# Mutating an antibody Fv against Arabidopsis MKP1

The target was the protein-tyrosine-phosphatase MKP1 from Arabidopsis thaliana.

Target sequence: ECSKVADHIYVGGDAVAKDKSILKNNGITHILNCVGFICPEYFKSDFCYRSLWLQDSPSEDITSILYDVFDYFEDVREQSGRIFVHCCQGVSRSTSLVIAYLMWREGQSFDDAFQYVKSARGIADPNMGFACQLLQCQKRVHA

Starting Fv: VH: EVQLVESGGGLVQPGRSLRLSCTASGFTFSRSWMDWVRQAPGKGLEWVAEIRNSKDSYATYYAESVKGRFTISRDDSKSIVYLQMNSLRTEDTALYYCARLFYGEWYMDVWGKGTTVTVSS VL: DIQMTQSPSSVSASVGDRVTITCRASQSVSSYLNWYQQKPGKAPKLLIYYASNLQSGVPSRFSGSGSGTDFTLTISSLQPEDFASYFCQQGYSTPLTFGGGTKVEME

Folding the sequences together gives this model.
């Protein structure tokens, strides 16, 4: 399923990522592929792609890339684009990046941002390591 | 003023080469996607080529009819997009437009006046 | 490649007439359908994007409708400056493709 989790941000899994009609019907212009070592860029000429290589592991460090991801989300928003953020199932990696963005852009706590994303995408469930990392960086992200 | 001005057209023999230029002004050229579209005499419009910005690694795309013969490029410091046309054929005869593409809905909101290319023996 | 078929190829009309131009895609293009006006000796000018949105500065007598494969451009009351050629263009899939055009000319 393709879930709208913010004004310009959509989240889903690989099944949506390889379905051009779902992407186009939602007005997607940009794709952030969190699992570049697993999923290819299915429609290179029809979208703008950016790939990350994140494992769904509590030991994976996501905080080192957050400001690059925020910058990309803002660039898409400023150009009136719509970005589809995906991993394999659209549960942990992709939703963690969106939660972090809402914390940064909206000044939300981790809990509030998580509830906001979960209300839009009920299966959102960052792994424990990602949740801990976002809680630990909350003050820095709000500064 | 948002403006695109093409140049470099002319009369050439089949098999020869031409390079078209399109000079942009009045907008942030380096962030824009740029396309070439041609119109043969008395005919409709045909998309030719596209070059994206640095954030998309200056990716280029071509119509099948020109692939391998034409090369689109850009110089962001000069705000110019180029179309290098090699191995020209009579069917390449057309008025060539430079256009700015809006990638969201994939429309061309700014067009130049065009430059004429005539390929004839 | 997605083929775009416009009809009619030409229409003779008088000032004040309602003019309807259709565009059919060989496969669904969702709402990624744009319309351009081209006057003799001039570059195309964007009229409508994403099936139904009027470009800034375009008179409200122009309207677009449709989705999927069938699209319509309507001029509700033709004005003297509207005698021109009109082209549709799909933005759904590369290569971008245009319809063959419809010439609107004075009766």

Every structure and effect on binding described here was computed, not measured.

## CDR-L1 and the first two heavy-chain loops

Versus the baseline (the best design so far), the H:Ser32Ala + H:Asn53Ser + L:Tyr32Trp candidate was predicted to bind about equally well. H: and L: mark the antibody's heavy and light chains, unprefixed residues belong to MKP1, and each chain is numbered sequentially.

The tryptophan kept the tyrosine's packing and backbone hydrogen bond with Lys24, and its larger ring also reached Gly27 and Thr29. Neither heavy-chain position held a steady contact. Elsewhere, H:Lys55 lost its salt bridge to Asp75 and sat near the like-charged Arg50, so gains and losses may have cancelled. The starting Fv remained the baseline.

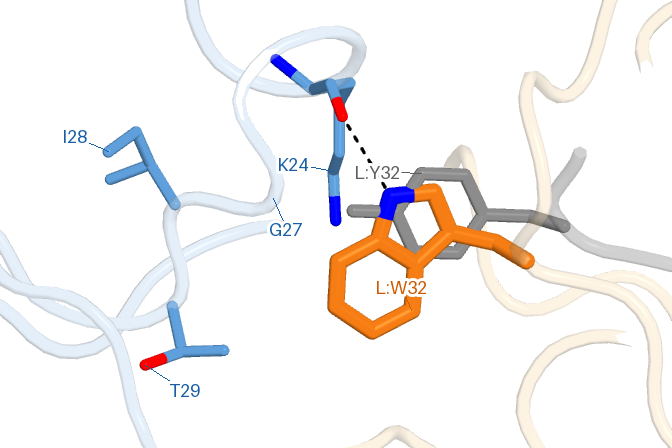
L:Tyr32Trp beside Lys24, Gly27 and Thr29, with the old side chain gray, the new one orange and target residues blue. Throughout, dashed lines are the polar contacts of just the one model drawn; the description keeps to bonds found in a majority of the models.

Under H:Ser32Ala + H:Asn53Ser alone, predicted binding was essentially unaffected. Neither position engaged MKP1 before or after, and the pair was dropped.

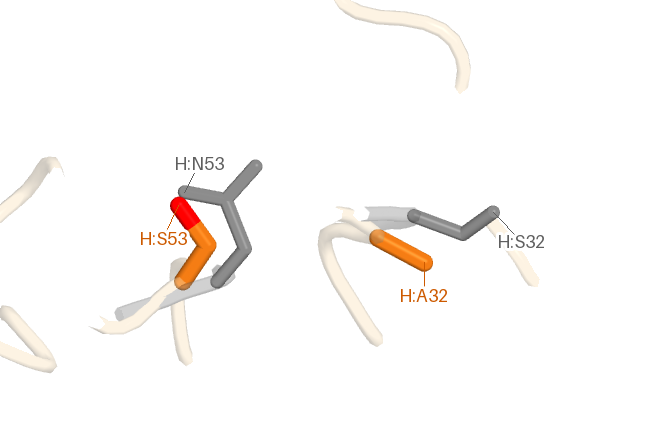
H:Ser32Ala and H:Asn53Ser, with no target residue near enough to draw.

## CDR-H3 near Gln79 and Ser80

Applied to the starting Fv, H:Gly104Asn was predicted to be highly beneficial for binding. Glycine had only grazed Thr29. Asparagine packed against it and hydrogen-bonded to the backbone of Gln79 and Ser80, while neighboring H:Tyr103 gave up its own bond to the Gln79 backbone. A target helix gives way to a loop here, and such places often expose backbone groups that a polar side chain can use, which may explain the gain. This candidate became the baseline.

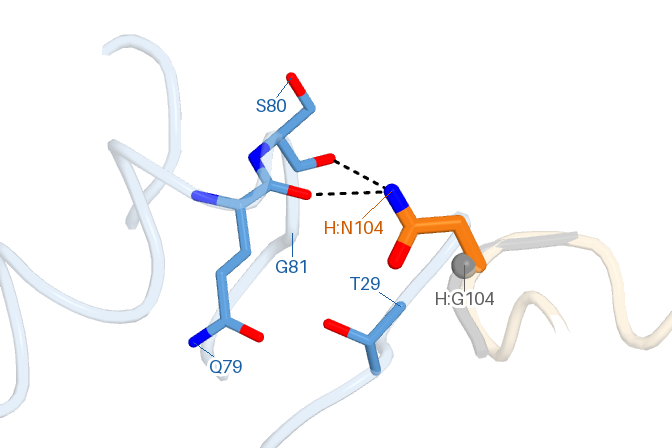
H:Gly104Asn with Thr29, Gln79, Ser80 and Gly81.

Against that baseline, H:Ser32Ala + H:Asn53Ser + H:Phe102Tyr was modelled as the weaker binder and set aside. The first two mutations again made no steady contact and had been neutral earlier, so suspicion fell on the tyrosine. It merely brushed Gln79 and Ser80, where phenylalanine had no lasting contact, and H:Arg31 even gained a salt bridge to Glu78. The contacts did not explain the decline.

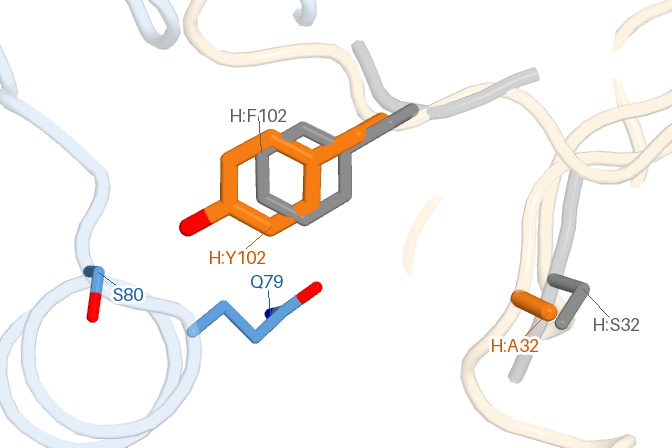
H:Phe102Tyr and H:Ser32Ala, shown with Gln79 and Ser80.

## The heavy-chain loops and CDR-L2

Under H:Arg31Gly + H:Ser54Lys + H:Asp56Glu + H:Ser57Asp + H:Ala59Tyr, computed binding was better. Unlike alanine, H:Tyr59 reached Lys44, packing against it and forming a hydrogen bond. Tyrosine suits lysine because its ring can lie along the hydrocarbon stem while its hydroxyl accepts a bond. H:Glu56 rested on Cys48 as the aspartate had, and the other three positions made no steady contact. The tyrosine was a plausible contributor, but no candidate isolated it. All five mutations were carried forward.

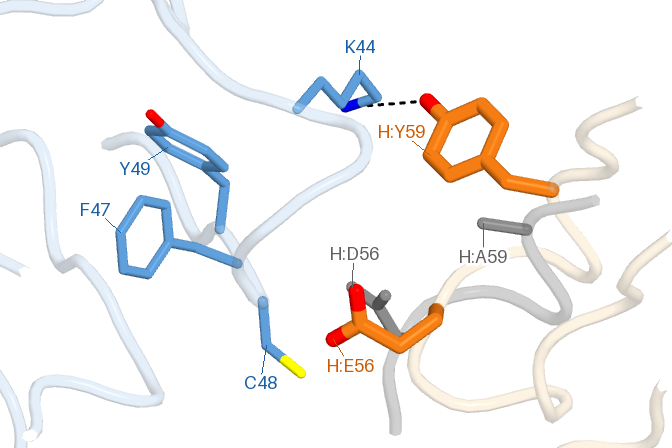
H:Asp56Glu and H:Ala59Tyr with Lys44, Phe47, Cys48 and Tyr49.

Applied to this binder, H:Asp57Ser + H:Asn104His + L:Tyr50Trp was predicted to be neutral. Histidine kept the Thr29 contact and the bond to the Gln79 backbone, but swapped the Ser80 hydrogen bond for packing. H:Ser57 stayed clear of the target, and the light-chain ring went from skimming Gly27 to skimming Lys24. A salt bridge also appeared between H:Glu56 and Arg50. The baseline stood.

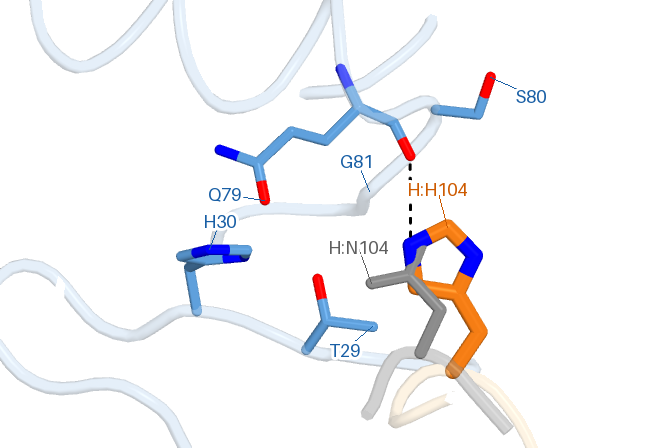
H:Asn104His among Thr29, His30, Gln79 and Ser80.

## Contacts around Asp46 and Lys24

Versus the baseline, H:Arg52Asn + H:Trp106His was predicted to be a far weaker binder and was discarded. The arginine had hydrogen-bonded to the backbone of Lys44, Ser45 and Phe47, and the tryptophan had lain against Asp46. The mutant could not be placed reliably on MKP1. Asparagine probably lacked the reach to span three backbone sites, and histidine offered less surface, but their effects could not be separated.

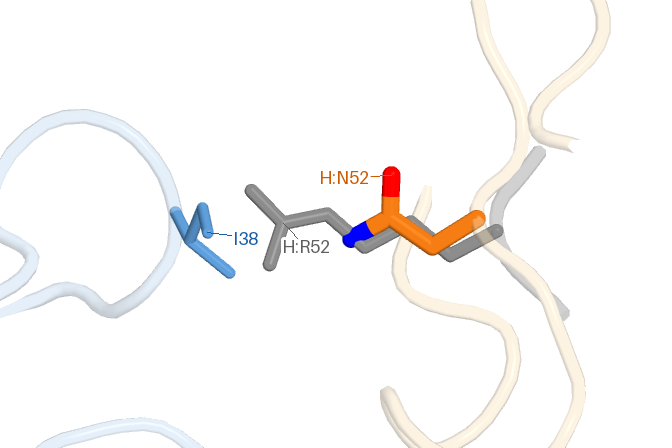
H:Arg52Asn with Ile38, the old binder overlaid on the new pose.

Under L:Tyr32Gln + L:Tyr92Leu, predicted binding was also much worse, again with no trustworthy binding geometry. Both tyrosines had packed against Lys24, and L:Tyr92 against Lys20 too. Their flat rings may have cradled these helical lysines in a way the replacements could not. Both tyrosines stayed.

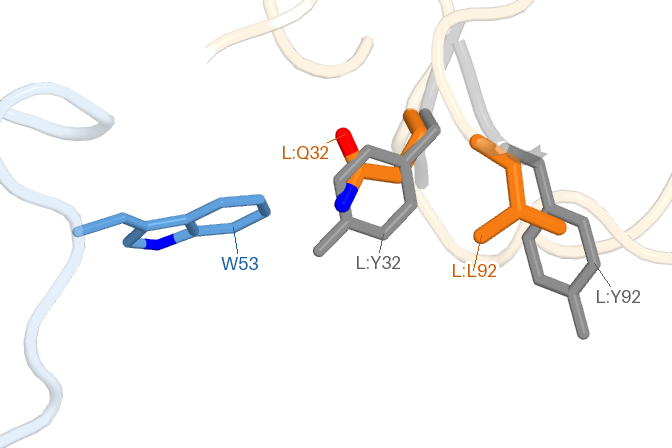
L:Tyr32Gln and L:Tyr92Leu with Trp53, the old binder superimposed on the new pose.

## CDR-H2 and the two CDR3 loops

Applied to the baseline, H:Asp57Tyr + H:Asn104His + L:Thr94Trp was predicted to be severely detrimental and was not kept. H:Tyr57 gained packing against Arg50, and the histidine sat much as it had before. The tryptophan kept a main-chain bond to Asp46 but lost the threonine's other hydrogen bonds to Ser45 and Asp46, while H:Tyr59 let go of Lys44. A bulky ring in a site suited to a small hydroxyl was a likely, though unproven, cause.

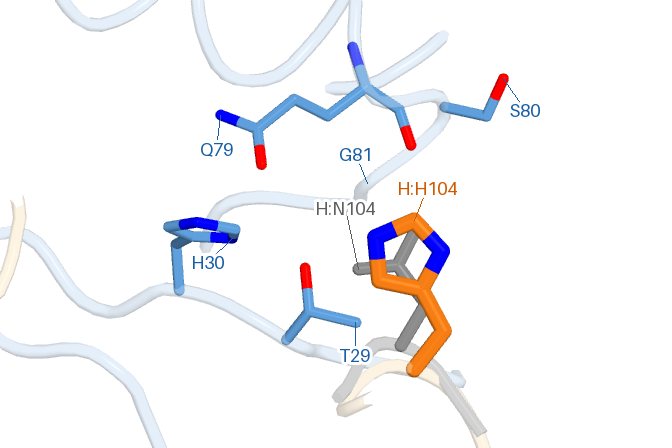
H:Asn104His facing Thr29, Gln79, Ser80 and Gly81.

Compared with the baseline, H:Asp57Ser + H:Asn104His was modelled as the stronger binder and replaced it. Histidine packed against Thr29 and Ser80 and bonded to the Gln79 backbone, while position H:57 still had no steady contact. H:Tyr103 regained Thr29, and L:Tyr32 regained its bond to the Lys24 backbone. A polar ring may fit here by supplying both surface and a hydrogen bond. The same pair had been neutral alongside L:Tyr50Trp, suggesting that the tryptophan had cancelled the benefit.

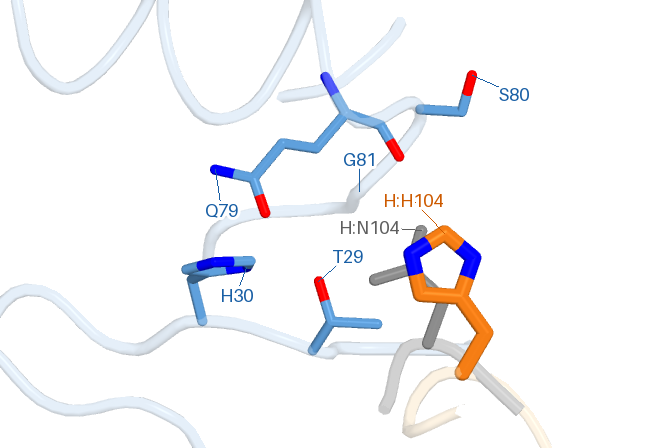
H:Asn104His next to Thr29, His30, Gln79 and Ser80.

Under H:Ser57Tyr + L:Leu96Phe, computed binding was worse, so the baseline held. The tyrosine reached Arg50, which serine had not, and H:Glu56 formed a salt bridge there. However, packing was lost between H:Tyr59 and Lys44, H:Tyr103 and Thr29, and L:Tyr92 and Lys20. Position L:96 had no steady contact either way, so any effect from it was presumably indirect.

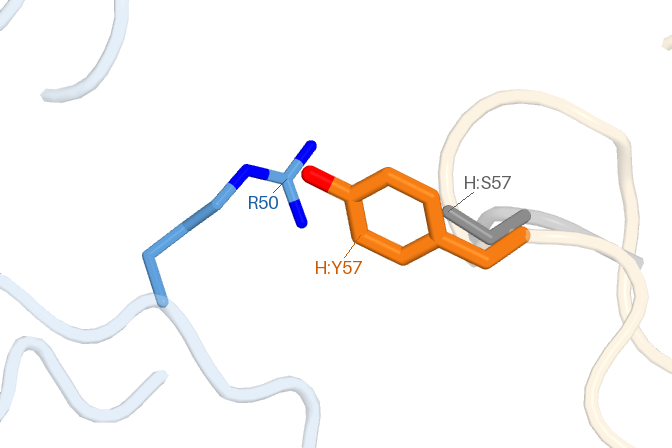
H:Ser57Tyr beside Arg50.

Applied to this binder, H:Ser57Tyr + H:Phe102His was predicted to be detrimental and was dropped. The tyrosine both packed against Arg50 and hydrogen-bonded to it, but H:Tyr59 and H:Tyr103 again lost their packing against Lys44 and Thr29. Neither residue at H:102 engaged MKP1. Since both replacements of that phenylalanine came with declines, it may have helped shape CDR-H3.

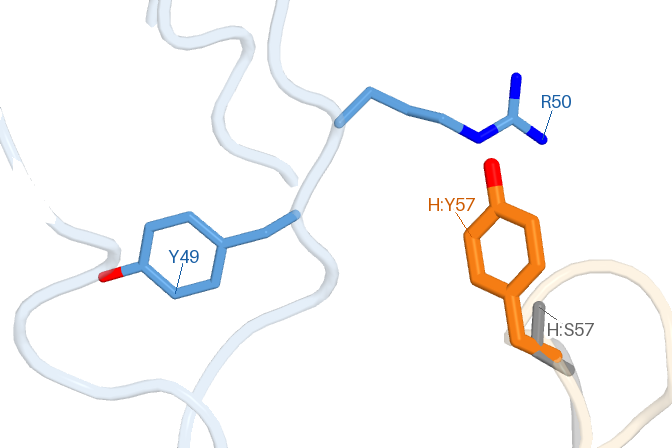
H:Ser57Tyr with Tyr49 and Arg50.

Versus the baseline, H:Leu101Met + H:His104Asn was expected to bind more weakly and was not adopted. Asparagine restored the Ser80 backbone bond at the cost of packing there, and the contacts recently regained by H:Tyr103 and L:Tyr32 disappeared. That fitted a preference for histidine, although the methionine, which like leucine stayed off the target, could have contributed.

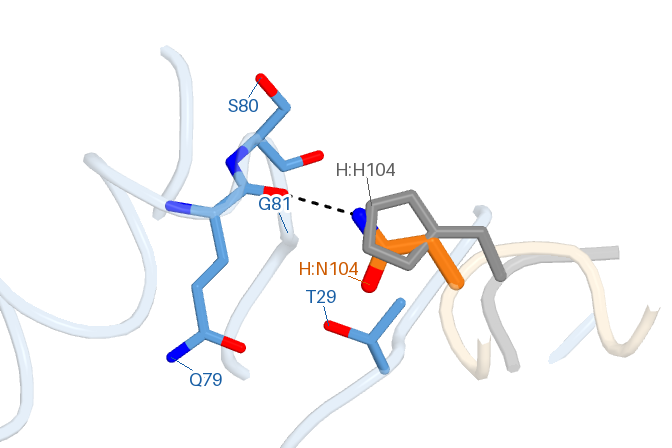
H:His104Asn with Thr29, Gln79, Ser80 and Gly81.

## The heavy-chain framework and the interface rim

Under H:Tyr61Trp + H:Glu64Asp, predicted binding was about the same. Tryptophan kept the Ser45 contact and exchanged a bond to the Lys44 backbone for packing against that residue, apparently an even trade. Position H:64 made no steady contact, and neither mutation was retained.

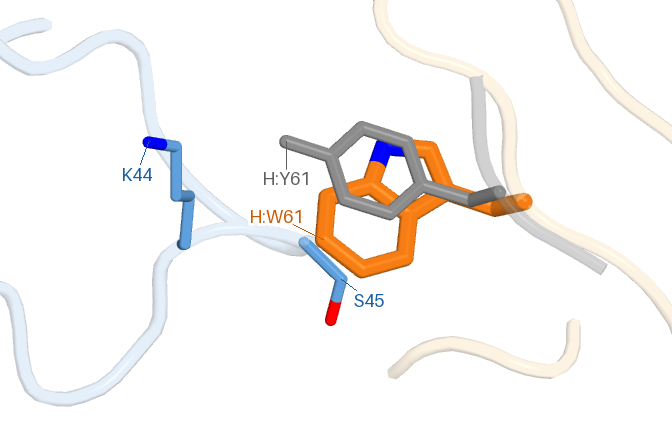
H:Tyr61Trp beside Lys44 and Ser45.

Applied to the baseline, H:Ser57Tyr + L:Ser31Tyr was predicted to be neutral and was left behind. H:Tyr57 added a hydrogen bond to Arg50, while position L:31 remained out of contact. This hinted that the earlier declines involving H:Tyr57 depended on its partner mutations.

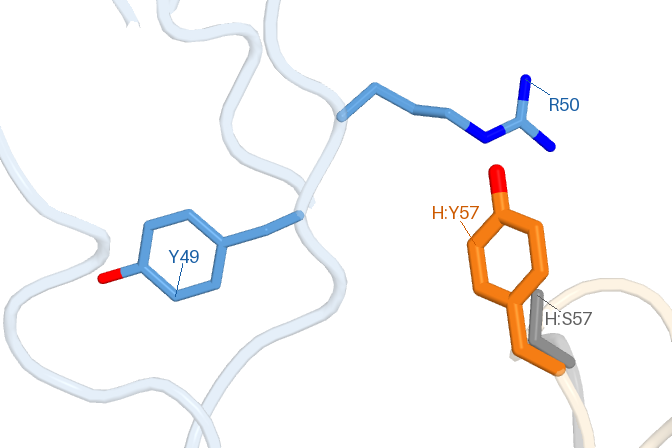
H:Ser57Tyr near Tyr49 and Arg50.

## The whole interface

The best design was predicted to bind far better than the start. It carried H:Arg31Gly + H:Ser54Lys + H:Asp56Glu + H:Ala59Tyr + H:Gly104His, with H:57 back at serine and the light chain unchanged.

Final Fv: VH: EVQLVESGGGLVQPGRSLRLSCTASGFTFSGSWMDWVRQAPGKGLEWVAEIRNKKESYYTYYAESVKGRFTISRDDSKSIVYLQMNSLRTEDTALYYCARLFYHEWYMDVWGKGTTVTVSS VL: DIQMTQSPSSVSASVGDRVTITCRASQSVSSYLNWYQQKPGKAPKLLIYYASNLQSGVPSRFSGSGSGTDFTLTISSLQPEDFASYFCQQGYSTPLTFGGGTKVEME

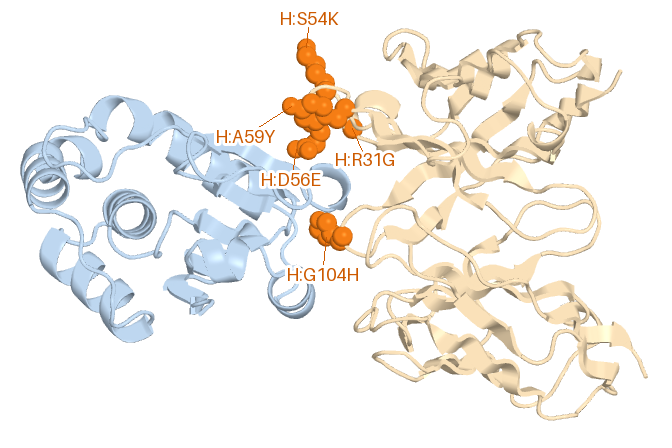
The final complex, with MKP1 pale blue, the binder pale orange and side chains that differ from the start as orange spheres.

The predictions most clearly favored a polar side chain at H:104 that could pack against Thr29 and bond to the Gln79 backbone. Asparagine far outdid glycine, and histidine appeared better still. Along Lys44 to Cys48, they favored a long hydrogen-bond donor at H:Arg52, a small hydroxyl at L:Thr94, and aromatic rings at H:59, H:61 and H:106. Against Lys20 and Lys24, they favored keeping aromatics at L:32 and L:92. Most of these preferences were inferred from combined mutations.

The predictions argued against shrinking those arginine and aromatic anchors, putting tryptophan at L:94 or L:50, or making H:Phe102 more polar. Extra contacts with Arg50 never came with a predicted improvement.